# Interface mutations in a minibinder against Tdi1

## The starting design

The starting design was a 71-residue minibinder modelled against a T6SS immunity protein Tdi1 domain-containing protein from Lysobacter capsici. All structures and shifts in binding described here came from computation, and none was checked by experiment.

Target sequence: MRMSLFKTFLERYGEPSPARKPDAAELTAAAKHLPDELIEFFRDHGVGQYENGLFRTVTPTWAKPLAEAWGEPRAADSIFLVDAFGSFIYRDGEENHLVNVWSDTRIELFPEVTDVFDAQLCDPGFLKNIMLRPAFRAASKRLGPLADDECFGFFPAIALGGDGSVESLRKVKVREHLALLAQL

Starting binder sequence: RRRPKFEAKYMKDDDDGDSYLKVYLADAEDPDPDFEQFAGAISSASSGDDDDAANFEAFKDDDGNYFLKLL

Co-folded model of the target and the binder:
Amino acid sequence: MRMSLFKTFLERYGEPSPARKPDAAELTAAAKHLPDELIEFFRDHGVGQYENGLFRTVTPTWAKPLAEAWGEPRAADSIFLVDAFGSFIYRDGEENHLVNVWSDTRIELFPEVTDVFDAQLCDPGFLKNIMLRPAFRAASKRLGPLADDECFGFFPAIALGGDGSVESLRKVKVREHLALLAQL
Amino acid sequence: RRRPKFEAKYMKDDDDGDSYLKVYLADAEDPDPDFEQFAGAISSASSGDDDDAANFEAFKDDDGNYFLKLL
Repeated sequence: MRMSLFKTFLERYGEPSPARKPDAAELTAAAKHLPDELIEFFRDHGVGQYENGLFRTVTPTWAKPLAEAWGEPRAADSIFLVDAFGSFIYRDGEENHLVNVWSDTRIELFPEVTDVFDAQLCDPGFLKNIMLRPAFRAASKRLGPLADDECFGFFPAIALGGDGSVESLRKVKVREHLALLAQL
Repeated sequence: RRRPKFEAKYMKDDDDGDSYLKVYLADAEDPDPDFEQFAGAISSASSGDDDDAANFEAFKDDDGNYFLKLL
């Protein structure tokens, strides 16, 4: 009986939209580093956007250039989620980590992928303070929706003394933005 | 080669259900300007358009570990 895995997440968010079904090669590659229940979730529901693009599930194959741009080799084959600010979640062995690119912080998440989805991604404090849902909503209203290769970025970057304000947000290409931030 | 400026752990307190970031600072002293900059950035970014929202409580435990309580 598989009633408990991802149930809270699916009830809260529904299916991803837009979404795509990963191909067999993507799933095979993901299975080398991600647990079986996440592979089944990707197979059953696809990968794609949630909450109008606040975050999205991705395959490690698709996301590999983001790990390279940031300079995080531990993430190269195991990124499974990217948020609207270019931050990403990856798995390293039995641990899940969020690379928060705007604060230059690596955050250890819950060790079970199902808890990341059913608890952390459903936690209002996490959505507000880590994924920046209020800033995302304000930026989306002012700047419009993000394309698949875009994110919001603070300019100047917080590492360079930026104030983290909504007015400082711009649409940027996510790969270029991560490469820039990684040099700071 | 690339190293983050901060390492942290997301935690949930079983007794009260509140969420925290435990922030790892080598040889941290009170106050630590890097921690204050980090806490300020989270507060500003997480507020969106809300000018006066205090979105976390910063504190240090008896062992000197830094925490942000996420509100």

The binder's first strand ran alongside a target strand, with binder residues K5, F6, A8 and Y10 forming backbone hydrogen bonds along target D104, R106 and E108. Binder R2 and E7 formed salt bridges with target D104 and R106, respectively. The binder's helix lay across target W102, L132, F154 and I158, while its later loops approached target K128 and N129. Each mutant was made from, and compared with, the best design up to that point, called the working design.

## The helix edge and the paired strand

F38L was predicted to stabilize the complex. The phenylalanine, in the binder's helix, had rested against target S103 and T105, whereas leucine only grazed them. These small polar residues may offer little to an aromatic ring, although the contacts alone did not explain the gain. This mutant became the working design.

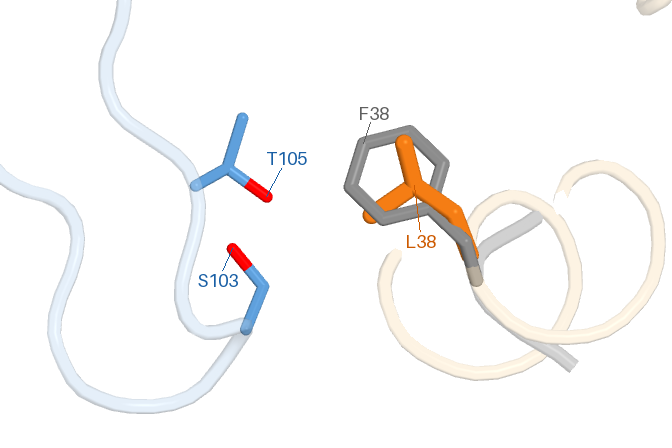
F38L beside target S103 and T105, with the old side chain in gray, the new one in orange and target residues in blue. Each close-up shows one of several predicted models, with close polar atoms joined by dashes; the text goes by what most predictions agree on, which may be fewer bonds.

With A8K/Y10W, predicted binding was greatly reduced, and the binder could no longer be placed reliably. Both positions belonged to the paired strand, and Y10 had also lain against target F110, Q120 and F126 while hydrogen bonding to D123. A long, charged lysine or a bulkier ring could have disturbed the pairing, but their effects could not be separated. Neither was kept.

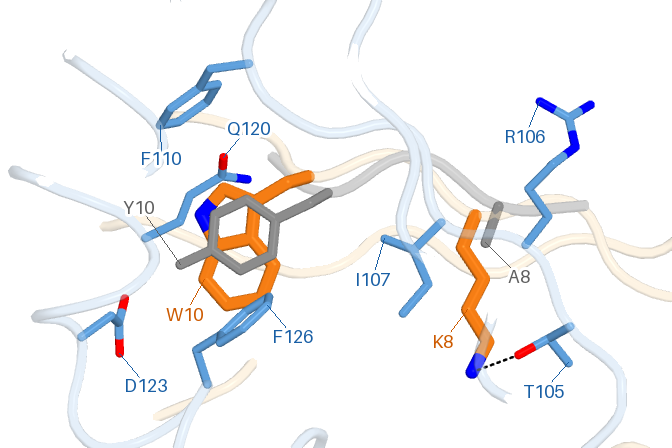
A8K/Y10W with target R106, I107, F110, Q120, D123 and F126.

P4H/D52E was predicted to destabilize the complex and was discarded. In the N-terminal loop, histidine retained proline's contact with target R106, reached V99 and hydrogen bonded to W70. Loop residue 52 remained at the fringe of target K128, and binder R2 lost a hydrogen bond to the backbone of target L181. The added contacts brought no net benefit, possibly because proline had helped hold the loop in shape.

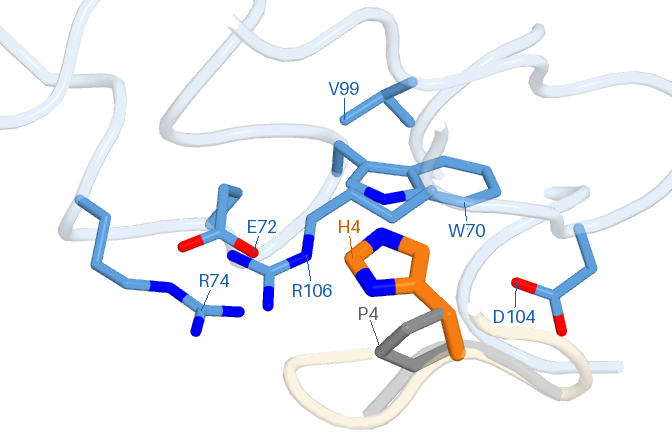
P4H among target W70, V99 and R106.

## The binder's termini and sheet

Predicted binding was reduced by L70F, so leucine stayed. Near the binder's C-terminus, L70 had sat against target G125 and N129; phenylalanine kept N129 but exchanged G125 for I130. The rigid ring presumably fitted this helical surface less well, despite reaching a hydrophobic partner.

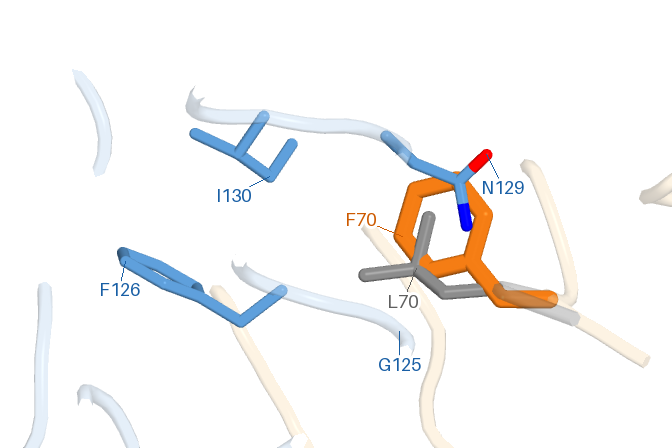
L70F next to target G125, N129 and I130.

Y10E/L70S was predicted to destabilize the complex severely, leaving no dependable binding mode, and was rejected. It removed both the ring that met target F110 and F126 and the leucine that covered G125 and N129. Glutamate would also have brought negative charge near target E108 and D123. Either mutation could have been responsible.

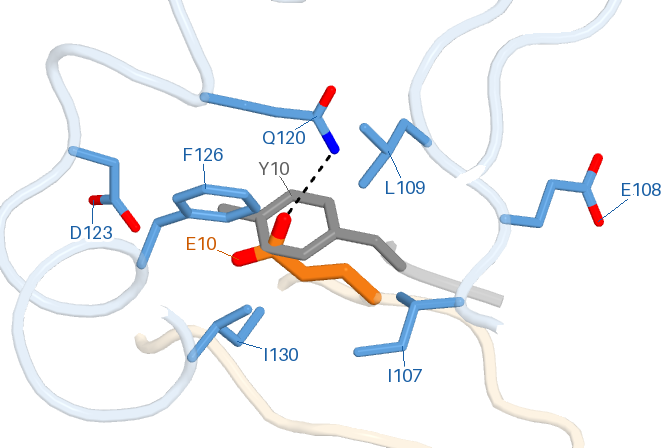
Y10E near target E108, Q120, D123 and F126.

For K5E/L21E, predicted binding was again sharply reduced, with the binder's position left uncertain. K5 had hydrogen bonded through its backbone to target D104, and L21, on the second strand, had contacted target I107 and I130. One glutamate would thus have neighboured an acid and the other a hydrophobic patch, both plausibly unfavorable. The working design was retained.

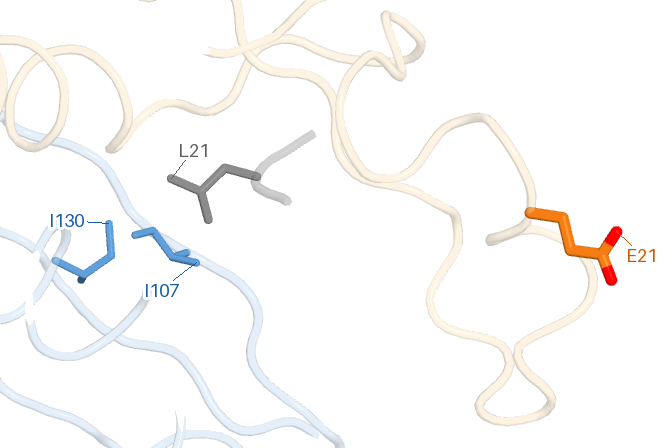
L21E beside target I107 and I130, with the mutant laid onto the earlier design's pose.

I42L/L70P was predicted to destabilize the complex greatly and was not carried forward. In the helix, leucine preserved isoleucine's contact with target W102 but not with N129. Proline at position 70 left target G125 and scarcely reached N129. Binder S46 also lost its hydrogen bond to N129, and R2 its bond to target L181. Although binder F56 moved against N129, the overall loosening around that asparagine probably contributed.

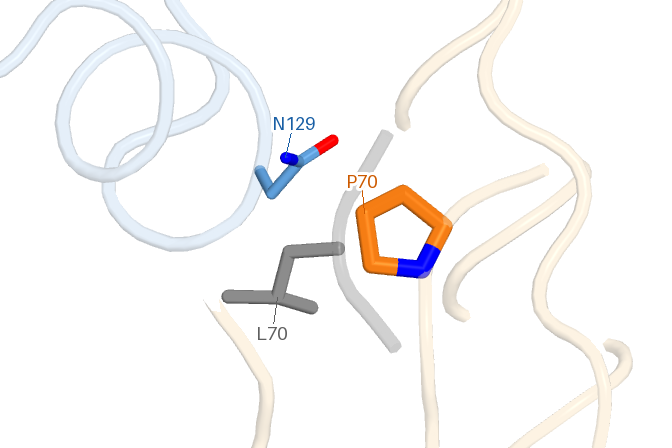
L70P near target N129, with the old binder laid onto the new pose.

R1M/Y10F improved predicted binding, and both mutations entered the working design. The N-terminal arginine had touched target P73; methionine reached R74 as well and removed a positive side chain from its vicinity. F10 gave up the hydroxyl bond to target D123 but preserved the strand pairing and the ring's contacts with F110, Q120 and F126. Binder K12 now formed a salt bridge with D123, while R2 lost its bond to target L181. The hydroxyl was therefore dispensable here, though neither mutation could be credited alone.

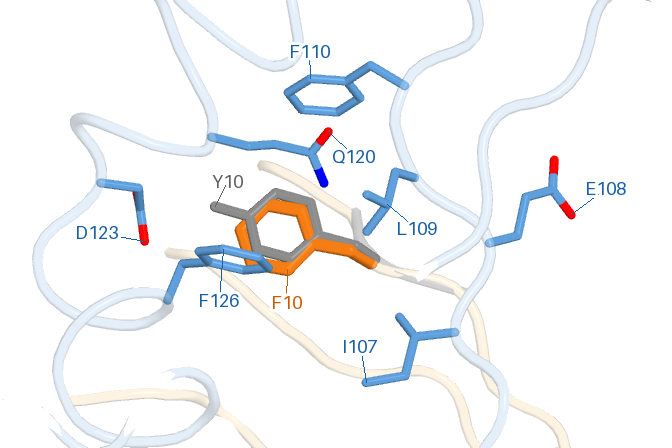
Y10F among target F110, Q120, D123 and F126.

## The helix face and the following loop

A41I left predicted binding essentially unchanged. Alanine in the binder's helix had only brushed target W102 and I158, whereas isoleucine settled against both and against S103. Meanwhile, binder R2 lost its packing with target G71. The fuller hydrophobic contact gave no clear advantage, and the mutant was set aside.

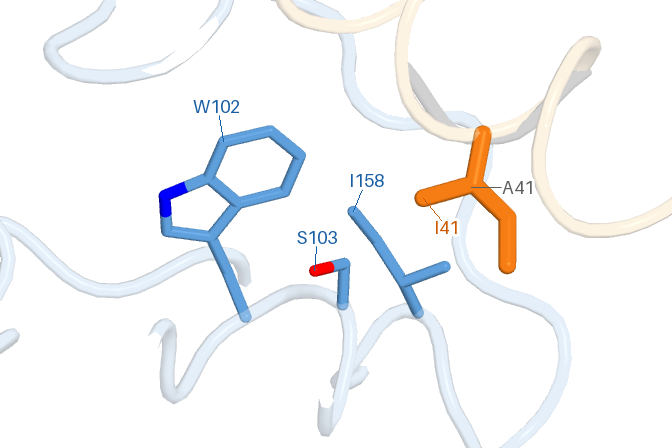
A41I facing target W102, S103 and I158.

D34A/A41I was predicted to stabilize the complex and became the working design. I41 made the same contacts as in the single mutant, and R2 again lost its packing with target G71. Helix residue 34 had no persistent target contact as either aspartate or alanine. Comparison with A41I alone pointed to D34A, at least in the presence of I41. Its effect was presumably indirect, perhaps reflecting alanine's greater helix propensity or the removal of a negative charge.

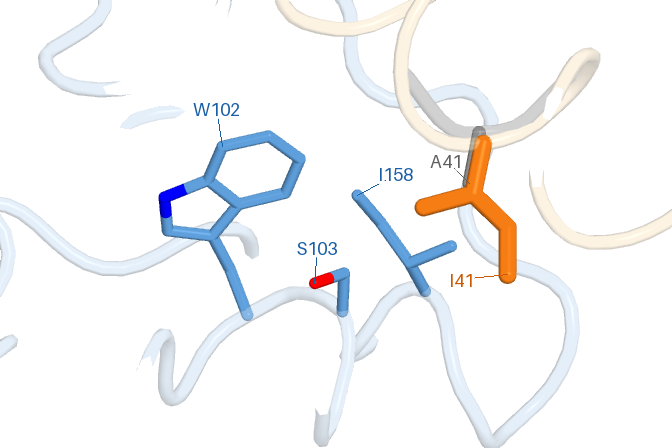
A41I, within the D34A/A41I mutant, beside target W102, S103 and I158.

Predicted binding was reduced with S46T/L71Y, which was dropped. S46, in the helix, had hydrogen bonded to target N129; threonine instead leaned on K128 and P134. The terminal tyrosine, like the leucine before it, made only marginal contact. Binder A8, F10 and Q37 gained interactions, but the K12 salt bridge disappeared, as did the contacts of M1 with target R74 and I41 with target S103. Losing the polar bonds may have outweighed the gains.

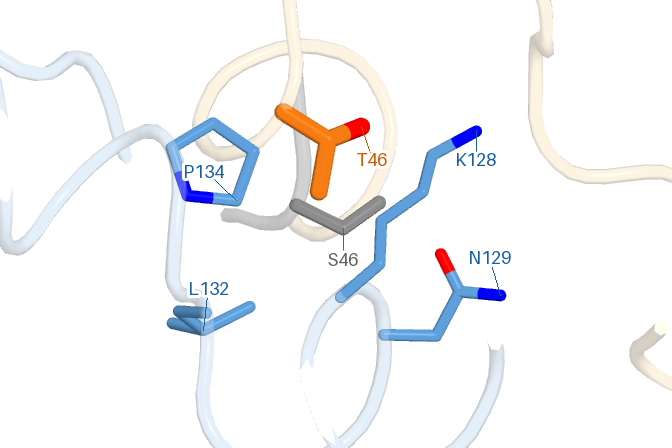
S46T near target K128, N129 and P134.

S44A/A53L made no appreciable difference to predicted binding. Helix residue 44 stayed at the margin of target D163 and G164, now also skimming I158, and loop residue 53 hardly met target K128 in either form. Both sites seemed peripheral, and neither mutation was adopted.

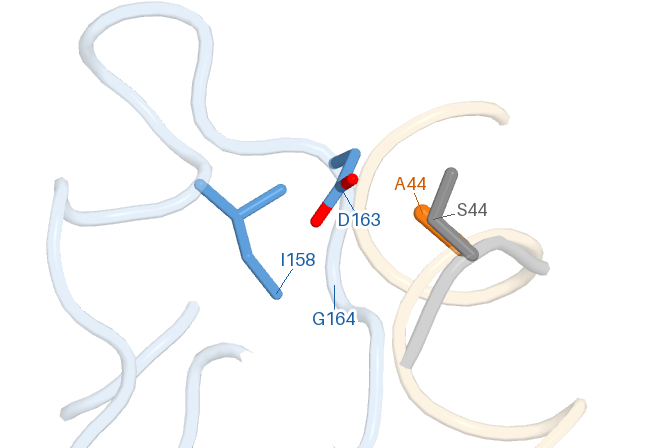
S44A near target I158, D163 and G164.

F56P was predicted to stabilize the complex and was carried forward. Neither side chain at this loop position did more than graze target N129, but binder L71 gained a backbone hydrogen bond to target K128. Proline restricts backbone motion and may have helped position the binder's C-terminal segment.

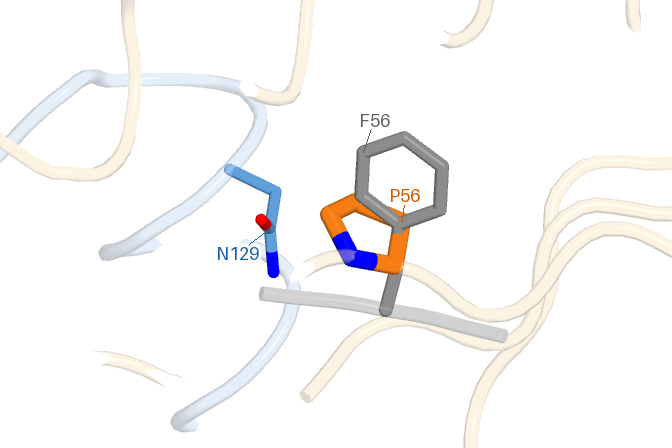
F56P in the vicinity of target N129.

With A53L alone, predicted binding was about the same. Alanine had been at the edge of target K128, and leucine now lay against both K128 and P134. This peripheral contact apparently added little, and alanine remained.

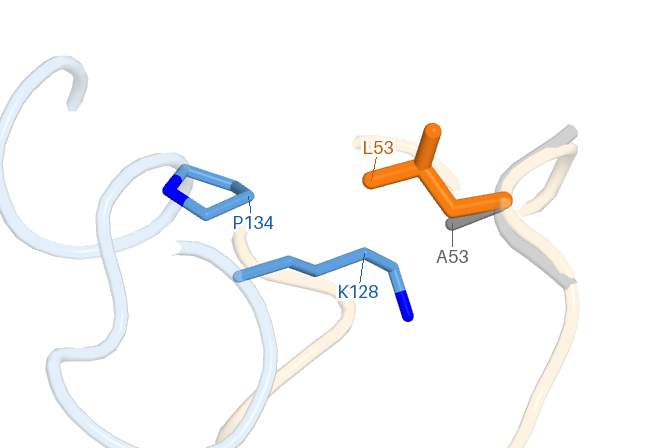
A53L beside target K128 and P134.

A45P/L71Y was predicted to destabilize the complex greatly. A45 had nestled against target W102, L132 and F154, but proline made no lasting contact, and Y71 lacked the backbone hydrogen bonds of L71 to target K128 and N129. The binder shifted: A8 and F10 moved onto target I107, and F10 reached L109 while losing its pairing with E108 and its contacts with F110 and Q120. Proline may have distorted the helix, although L71Y had also appeared in an earlier unfavorable mutant. Both mutations were discarded.

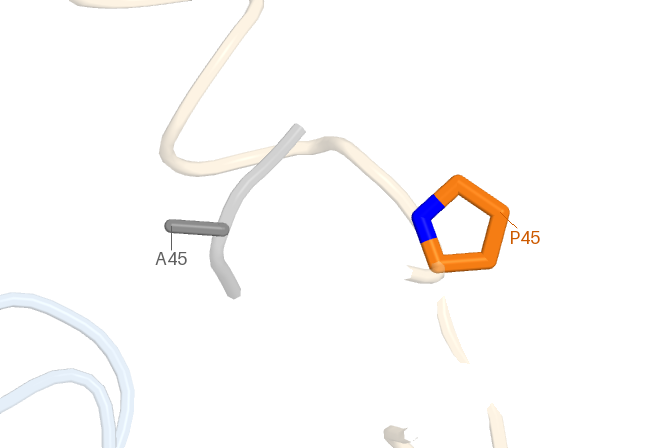
A45P, with the old binder laid onto the new pose and no target residue close enough to be drawn.

## The final design

The best design overall carried R1M, Y10F, D34A, F38L, A41I and F56P. Its interface was modelled with confidence, and its predicted binding was greatly improved over the start.

Final binder sequence: MRRPKFEAKFMKDDDDGDSYLKVYLADAEDPDPAFEQLAGIISSASSGDDDDAANPEAFKDDDGNYFLKLL

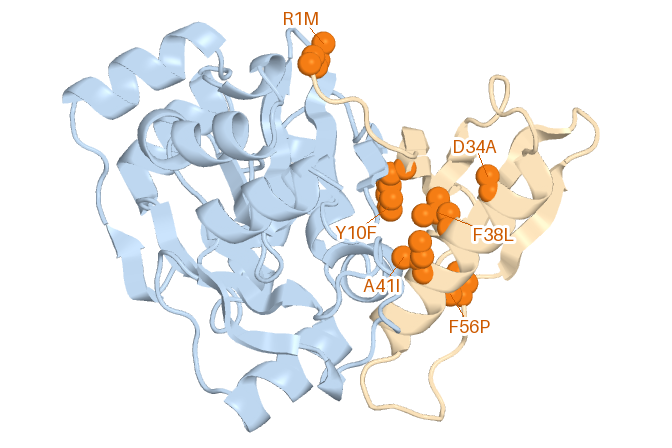
The final complex, with the target in pale blue, the binder in pale orange and side chains that differ from the start as orange spheres.

## What the target wants from a binder

The predictions favored a binder strand paired along target D104 to E108, with a small residue at binder position 8 and phenylalanine at position 10 against target F110 and F126. Binder R2, E7 and K12 supplied charges complementary to target D104, R106 and D123. Hydrophobic L21 covered target I107 and I130, while I41, I42 and the small A45 met the patch around target W102. At target N129, the preferred designs kept a hydrogen-bonding serine at binder position 46 and leucine at 70. Away from the main contacts, leucine at 38, proline at 56 and, alongside I41, alanine at 34 were favored.

The predictions argued against phenylalanine at binder position 70. With less certainty, since these mutations came in pairs, they disfavored acids at 5, 10 or 21, bulkier residues at 8, 10 or 71, proline at 45 or 70, and replacement of P4 or S46. Extra hydrophobic contact at 41 or 53 did not by itself improve predicted binding.